# Shaping a nanobody against a nuclear transport factor 2 family protein

Our target was a nuclear transport factor 2 family protein from Burkholderiales. The site combined a helical stretch, rich in aromatic and other nonpolar side chains, with neighbouring strands and loops. Nothing here was measured: every structure and outcome was computed.

The target sequence: MALYLIPMLFSSLLFSSNFALAQTAKAEDVSSIEGIMKAYYEVVSGPANTPRDIARDLSLHHPKAQIFPLMHDKNGKPELLVFSIKEFHEWGKPVYDAGFYENEVKRTVTSFGQTFHVWSTYETRTTPNDPVVGRGINNIQLYFDGQRFWILSETWDSERPNNPMPK

The starting nanobody: QVQLVESGGGLVQAGGSLRLSCAASGITFIIKAMGWYRQAPGKERELVAGIVARDGSTYYADSVKGRFTISRDNAKNTVYLQMNSLKPEDTAVYYCAAFSGDARIDAYWGQGTQVTVSS

Folding the sequences together gives this model.
């Protein structure tokens, strides 16, 4: 029994180093919109200088999912960035190293068939007990494959002097 | 109006050094972190180095570890990037960013400064 497992494990170790060991999605994270949205905010939240759970974040997303940060230059001109999940975590590392918590305060869901669009209003803080330092709306596209939800894409815009939160 | 002004870019021979500076002015928010990003033609903008304002913790991309050093002058809202042992693959437009931490990852960008490393 153990001898047969050892050869199989060695054969698995001979597979390409490009074989990513993605975390299997937790059922509670992907079985409902409530679950995936809760996990979505949990995976980016945490104290300063603490690694985020990138494996869990990857498990929420379709393998081809992309993140589209909408940024603005000093003149207010928009610039759209395009990242994989891993690239997004690398790109945002200074923010996570400073401490970052994001929570949902309101959600609107529209859907047709197996596609879902989520408008999720968020607030951000440096620590859980600090005042809110940011607000905005995450625009999240979901897909249900018959077994689980998948995040396909996400973008957002934020409260700014010329972009107040909607009433 | 928030402005980030990069300086110190230019043309340098491989193995040479440059020091980039980024001065922030018109800031109406608390800067939580600053960083240097770069973009080569046809490539995505990538994080090169970051520094946390509160505790001075730093981050470096693997491609620049041991060659680049980020530092910050808290009194002047200025961040520096010392670039040593430069390679042709370091050729890019270098952007300074300042993060407030609102809007998930809200960054203000400079206009960029060109760094060109010749062989």
């Amino acid at each position: 029994m153990a001898l047969y497992l050892i050869p199989m494990l060695f054969s698995s170790l001979l597979f390409s180093s490009n074989f990513a060991l993605a975390q299997t999605a937790k059922a509670e994270d992907v079985s409902s919109i409530e679950g995936i949205m809760k996990a979505y905010y949990e995976v980016v939240s945490g104290p300063a200088n603490t690694p985020r759970d990138i494996a869990r974040d990857l498990s929420l997303h379709h393998p081809k999912a992309q993140i589209f940060p909408l940024m603005h230059d000093k003149n207010g001109k928009p610039e759209l960035l395009v990242f994989s999940i891993k690239e997004f975590h690398e790109w945002g590392k200074p923010v996570y190293d400073a401490g970052f918590y994001e929570n949902e305060v309101k959600r609107t869901v529209t859907s047709f068939g197996q596609t879902f669009h989520v408008w999720s209003t968020y607030e951000t803080r440096t620590t859980p007990n600090d005042p809110v330092v940011g607000r905005g709306i995450n625009n999240i596209q979901l897909y249900f494959d018959g077994q689980r939800f998948w995040i396909l894409s996400e973008t957002w815009d934020s409260e700014r002097p010329n972009n107040p939160m909607p009433k | 109006q928030v402005q980030l002004v990069e300086s110190g870019g230019g043309l340098v021979q491989a193995g040479g050094s440059l020091r980039l500076s980024c001065a922030a002015s018109g800031i109406t928010f608390i800067i939580k972190a600053m960083g240097w990003y770069r973009q080569a033609p046809g490539k995505e903008r990538e994080l090169v180095a970051g520094i946390v304002a509160r505790d001075g913790s730093t981050y470096y991309a693997d491609s620049v570890k041991g060659r680049f050093t980020i530092s910050r002058d808290n009194a002047k809202n200025t961040v520096y990037l010392q670039m040593n042992s430069l390679k042709p693959e370091d050729t890019a437009v270098y952007y300074c960013a300042a993060f407030s931490g609102d809007a998930r990852i809200d960054a203000y960008w400079g206009q960029g400064t060109q760094v060109t490393v010749s062989s």

Residues are numbered sequentially along each chain, without an antibody scheme. Every swap was made in the nanobody, and each variant was compared with the template, meaning the best design so far.

1. V52F brought a large predicted loss in complex formation. In the template, this CDR2 valine rested against target D97 and A98; with phenylalanine, no reliable bound arrangement emerged. The ring was probably too bulky for a spot so close to the helix.

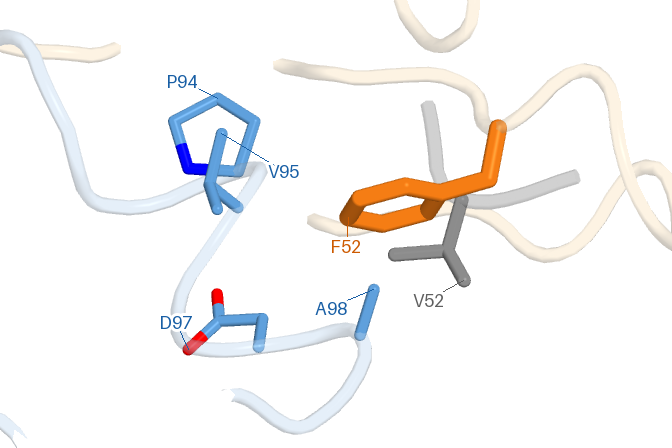
V52F beside target P94, V95, D97 and A98, with the old side chain gray, the new one orange and target residues blue. Throughout, dashed lines are the polar contacts of just the one model drawn; the text counts only contacts that most of the models share.

2. For this binder, S57N was predicted to be roughly binding-neutral. Serine and asparagine at this CDR2 position both hydrogen-bonded to target N49, so either small polar group seemed adequate. The template kept serine.

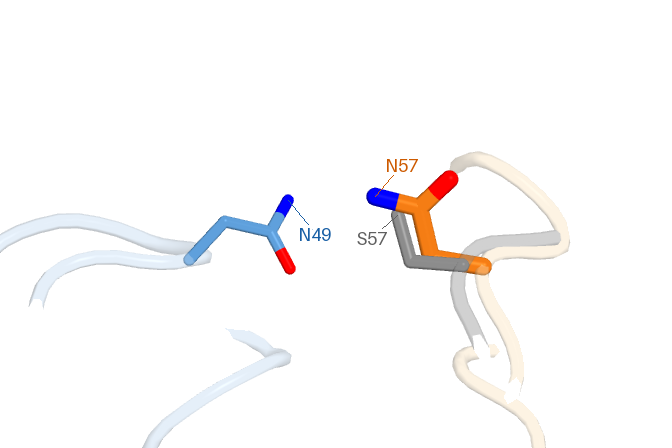
S57N beside target N49.

3. Next to the template, the G50A variant was expected to bind worse. The CDR2 glycine only grazed target P94, and alanine left the complex uncertain. Perhaps a methyl group did not fit, though so faint a contact explains little.

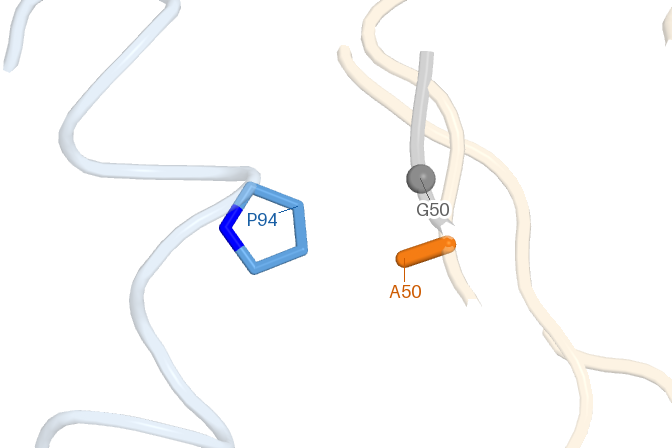
G50A near target P94.

4. Modelling placed F99D far below the template. This CDR3 phenylalanine had covered target P94 and V95, whereas the aspartate variant found no convincing fit. A short, charged group was presumably a poor partner for that nonpolar patch, since burying a charge is costly.

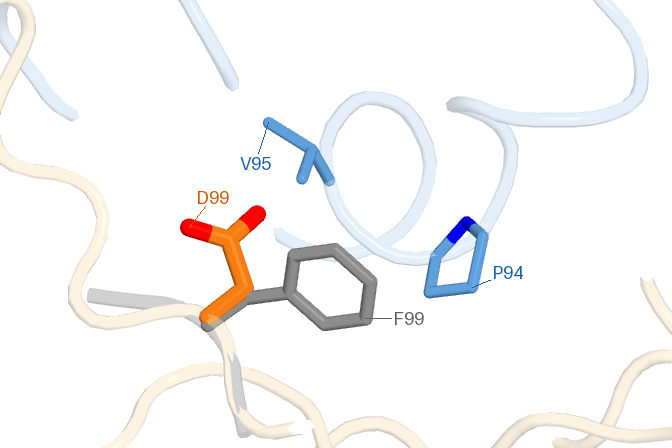
F99D with target P94 and V95.

5. A33P meant a loss in predicted binding. The CDR1 alanine had leaned on target P94, and with proline the nanobody could not be placed reliably. Proline adds bulk and restricts the backbone, and either might have disturbed this contact.

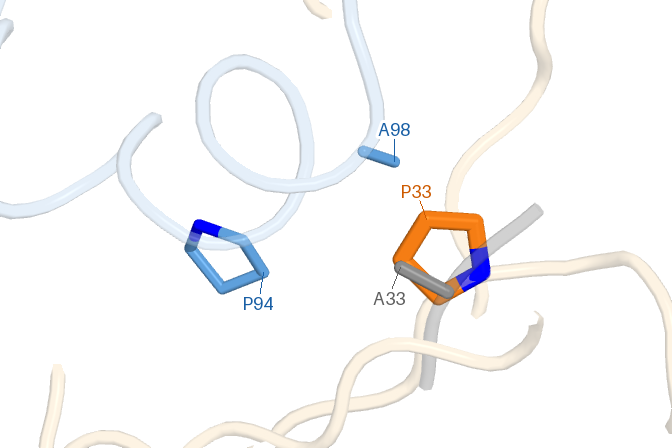
A33P near target P94 and A98.

6. V52L+D102P greatly hindered modelled binding. Binder V52 had met target D97 and A98, while D102 in CDR3 just brushed target T124, V133 and G134. The variant gave no dependable complex. Crowding by leucine or stiffening by proline could have been responsible, but their effects could not be separated.

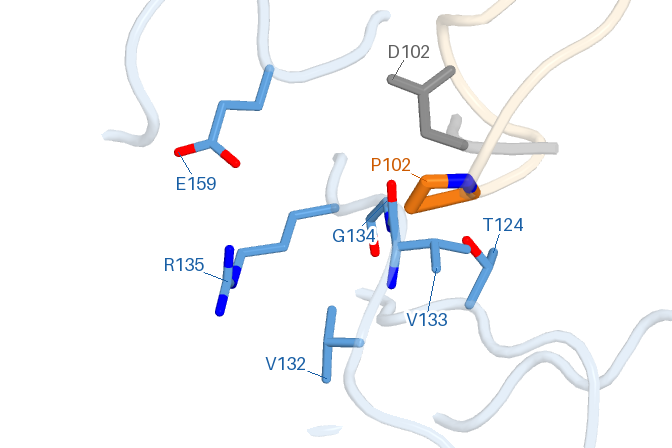
D102P near target T124, V133 and G134.

7. The F99V+I105V variant was predicted to bind far worse than the template. In CDR3, F99 had lain against target P94 and V95, and I105 against target F88, W91, G92 and V95. With both shortened, the binding geometry was unresolved. Lost nonpolar coverage of the helix was a plausible cause, though neither swap could be singled out.

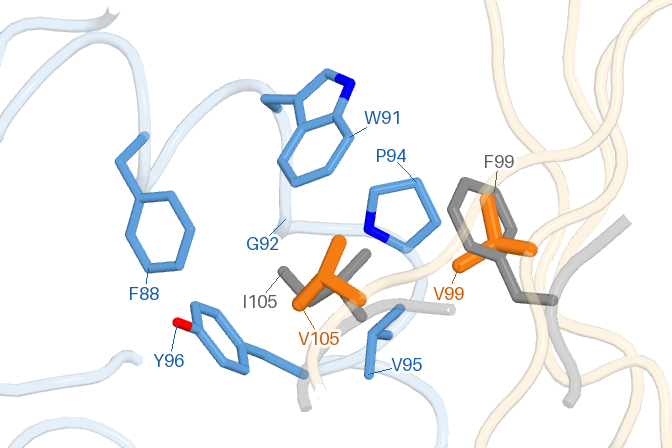
F99V+I105V with target F88, W91, G92, P94 and V95.

8. A33G fell below the template in the predictions. Glycine removed the CDR1 methyl group that had touched target P94, and no trustworthy placement remained. Since proline also fared worse, alanine seemed to offer a suitable balance of size and backbone flexibility.

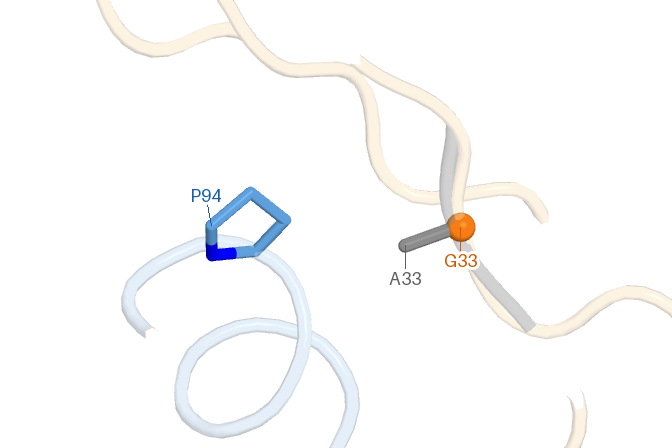
A33G beside target P94.

9. For Y59K, the computed consequence was a loss in binding. The CDR2 tyrosine had hydrogen-bonded to target E90 and lain along target K93; the lysine variant had no well-defined complex. Lysine might have paired with the glutamate, but losing the ring and bringing two positive charges together probably mattered more.

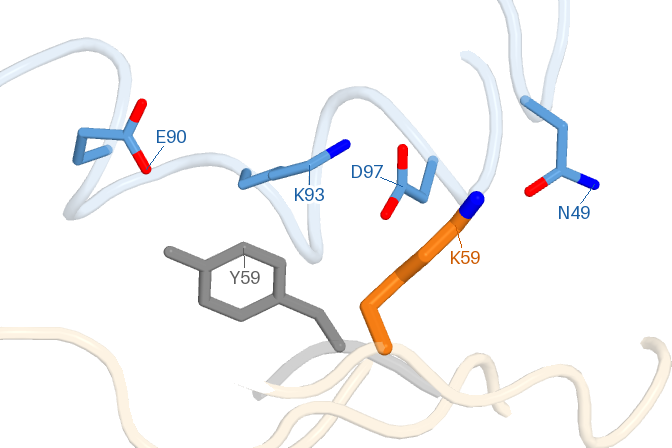
Y59K near target E90 and K93.

10. I105R helped predicted binding, and this variant became the template. The CDR3 isoleucine had contacted target F88, W91, G92 and V95, whereas arginine lay against target S158 on a strand. Meanwhile, binder D102 gained contact with target T124, and binder A103 with target V95. The benefit may have come from the loop resettling as the charged side chain took up a more polar location.

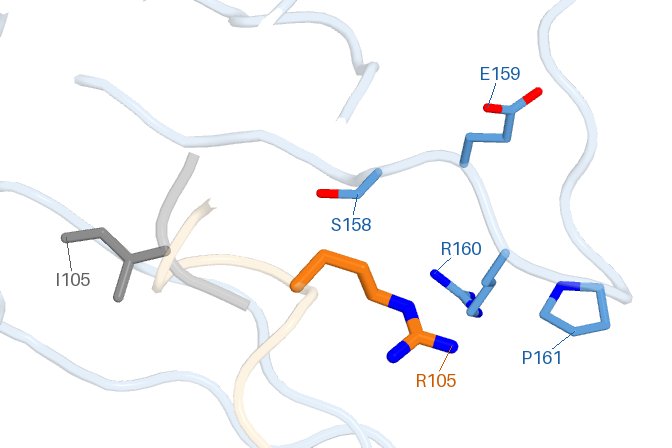
I105R with target S158, E159, R160 and P161.

11. Against this new template, the D102S variant was expected to bind far worse. The CDR3 aspartate had been nestled against target F100 and T124, and serine left the complex in doubt. Aspartate's reach or charge may have helped hold the loop in place.

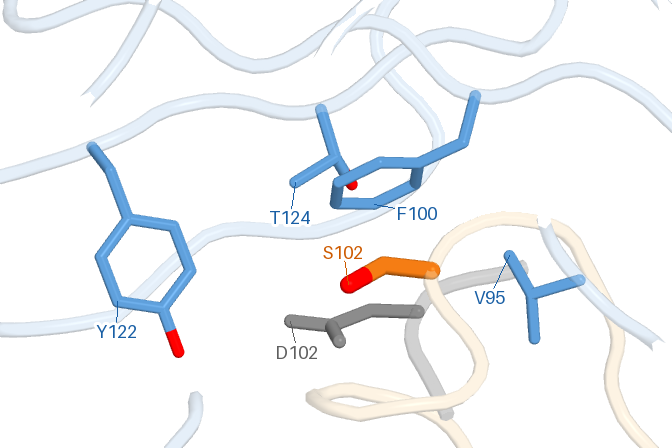
D102S near target F100 and T124.

12. The calculations put D102E below the template. Glutamate traded aspartate's packing against target F100 and T124 for a backbone hydrogen bond to T124 and contact with target V133. The charge was unchanged, so, taken with serine, this suggested that aspartate's particular length mattered.

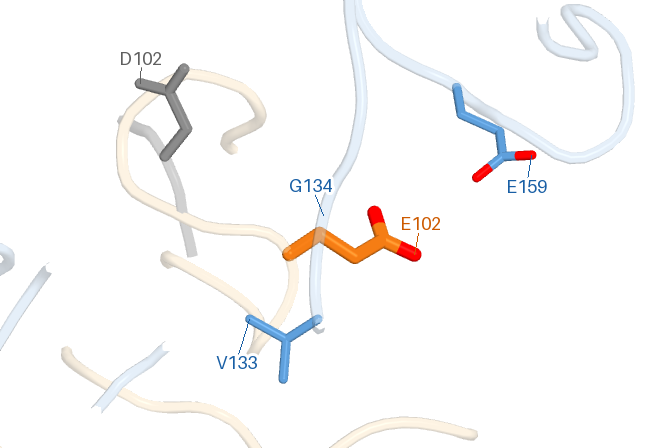
D102E with target V133, G134 and E159.

13. V52F, now on the template carrying I105R, again produced a large predicted loss. Valine had still sat against target D97 and A98, and phenylalanine again yielded no credible fit. The change in CDR3 had apparently made no extra room at CDR2.

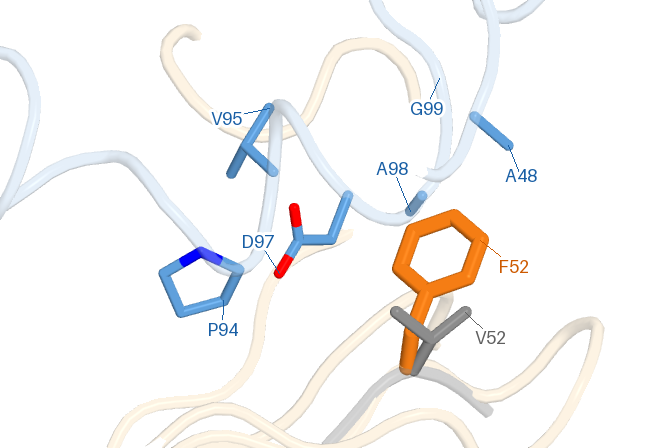
V52F near target A48, P94, D97 and A98.

14. A103I+R104K greatly helped modelled binding, and both CDR3 swaps entered the template. Alanine had reached only target V95, whereas isoleucine contacted target F88, W91, G92, V95, Y96 and F100, including the patch that binder I105 once covered. Lysine kept arginine's salt bridge to target E102 and its contact with target W156. It added packing against target E102 and Y122, a hydrogen bond to target N138 and a backbone hydrogen bond to target W156. Elsewhere, binder D102 gained a hydrogen bond to target T124, and binder D106 replaced binder W109 against target M71. Binder K32 stopped packing against target T126, and binder R45 lost its salt bridge to target E79. Filling the nonpolar hollow and securing the charge probably outweighed those losses, but neither swap was tested alone.

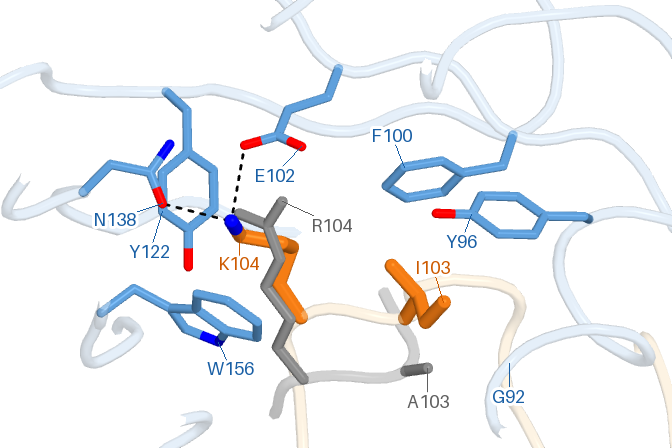
A103I+R104K with target G92, Y96, F100, E102, Y122, N138 and W156.

15. Next to the template, the F99W variant was predicted to bind far better, and the swap was kept. Phenylalanine had contacted target P94 and V95; tryptophan at this CDR3 position met target W91 and V95. Binder R105 regained contact with target S158, while framework L47 of the binder lost contact with target K93. Together with the aspartate and valine variants, this suggested that a broad aromatic surface suited this face of the helix.

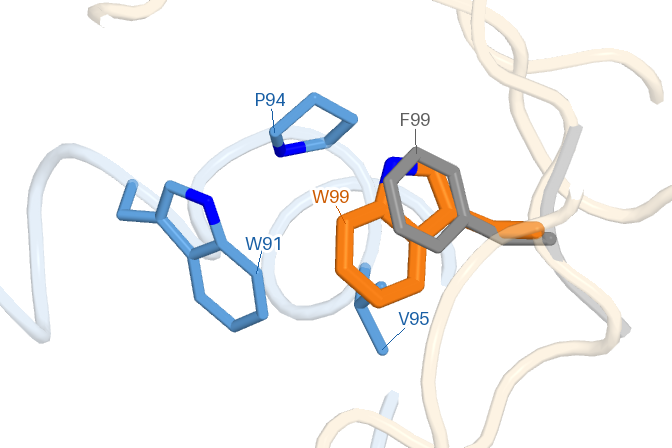
F99W with target W91, P94 and V95.

The best design overall was F99W+A103I+R104K+I105R. It had a confidently modelled interface and was predicted to bind far better than the starting nanobody.

Its sequence: QVQLVESGGGLVQAGGSLRLSCAASGITFIIKAMGWYRQAPGKERELVAGIVARDGSTYYADSVKGRFTISRDNAKNTVYLQMNSLKPEDTAVYYCAAWSGDIKRDAYWGQGTQVTVSS

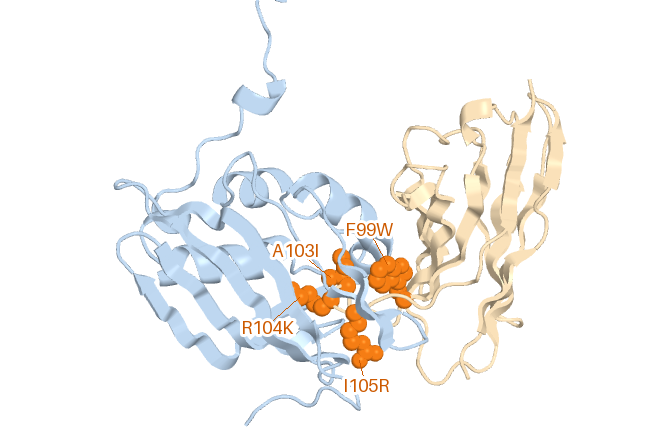
The whole final complex, with the target pale blue, the binder pale orange and side chains that differ from the start as orange spheres.

So what did this target want from a binder? The predictions favored a CDR3 that covered the nonpolar surface around target W91 and V95, with a large aromatic at binder position 99 and a branched hydrophobic side chain at 103. The latter was favored jointly with lysine at 104, which paired with target E102. Along the strands, they also preferred aspartate at binder position 102, against target T124, and arginine at 105, against target S158.

Around that core, the predictions favored keeping binder A33, G50 and V52 compact beside the helix, and tyrosine at 59 against target E90 and K93. Either serine or asparagine at binder position 57 served target N49. They argued against extra bulk at binder positions 50 and 52, proline or glycine at 33, lysine at 59, aspartate at 99, and either shortening or lengthening the aspartate at 102.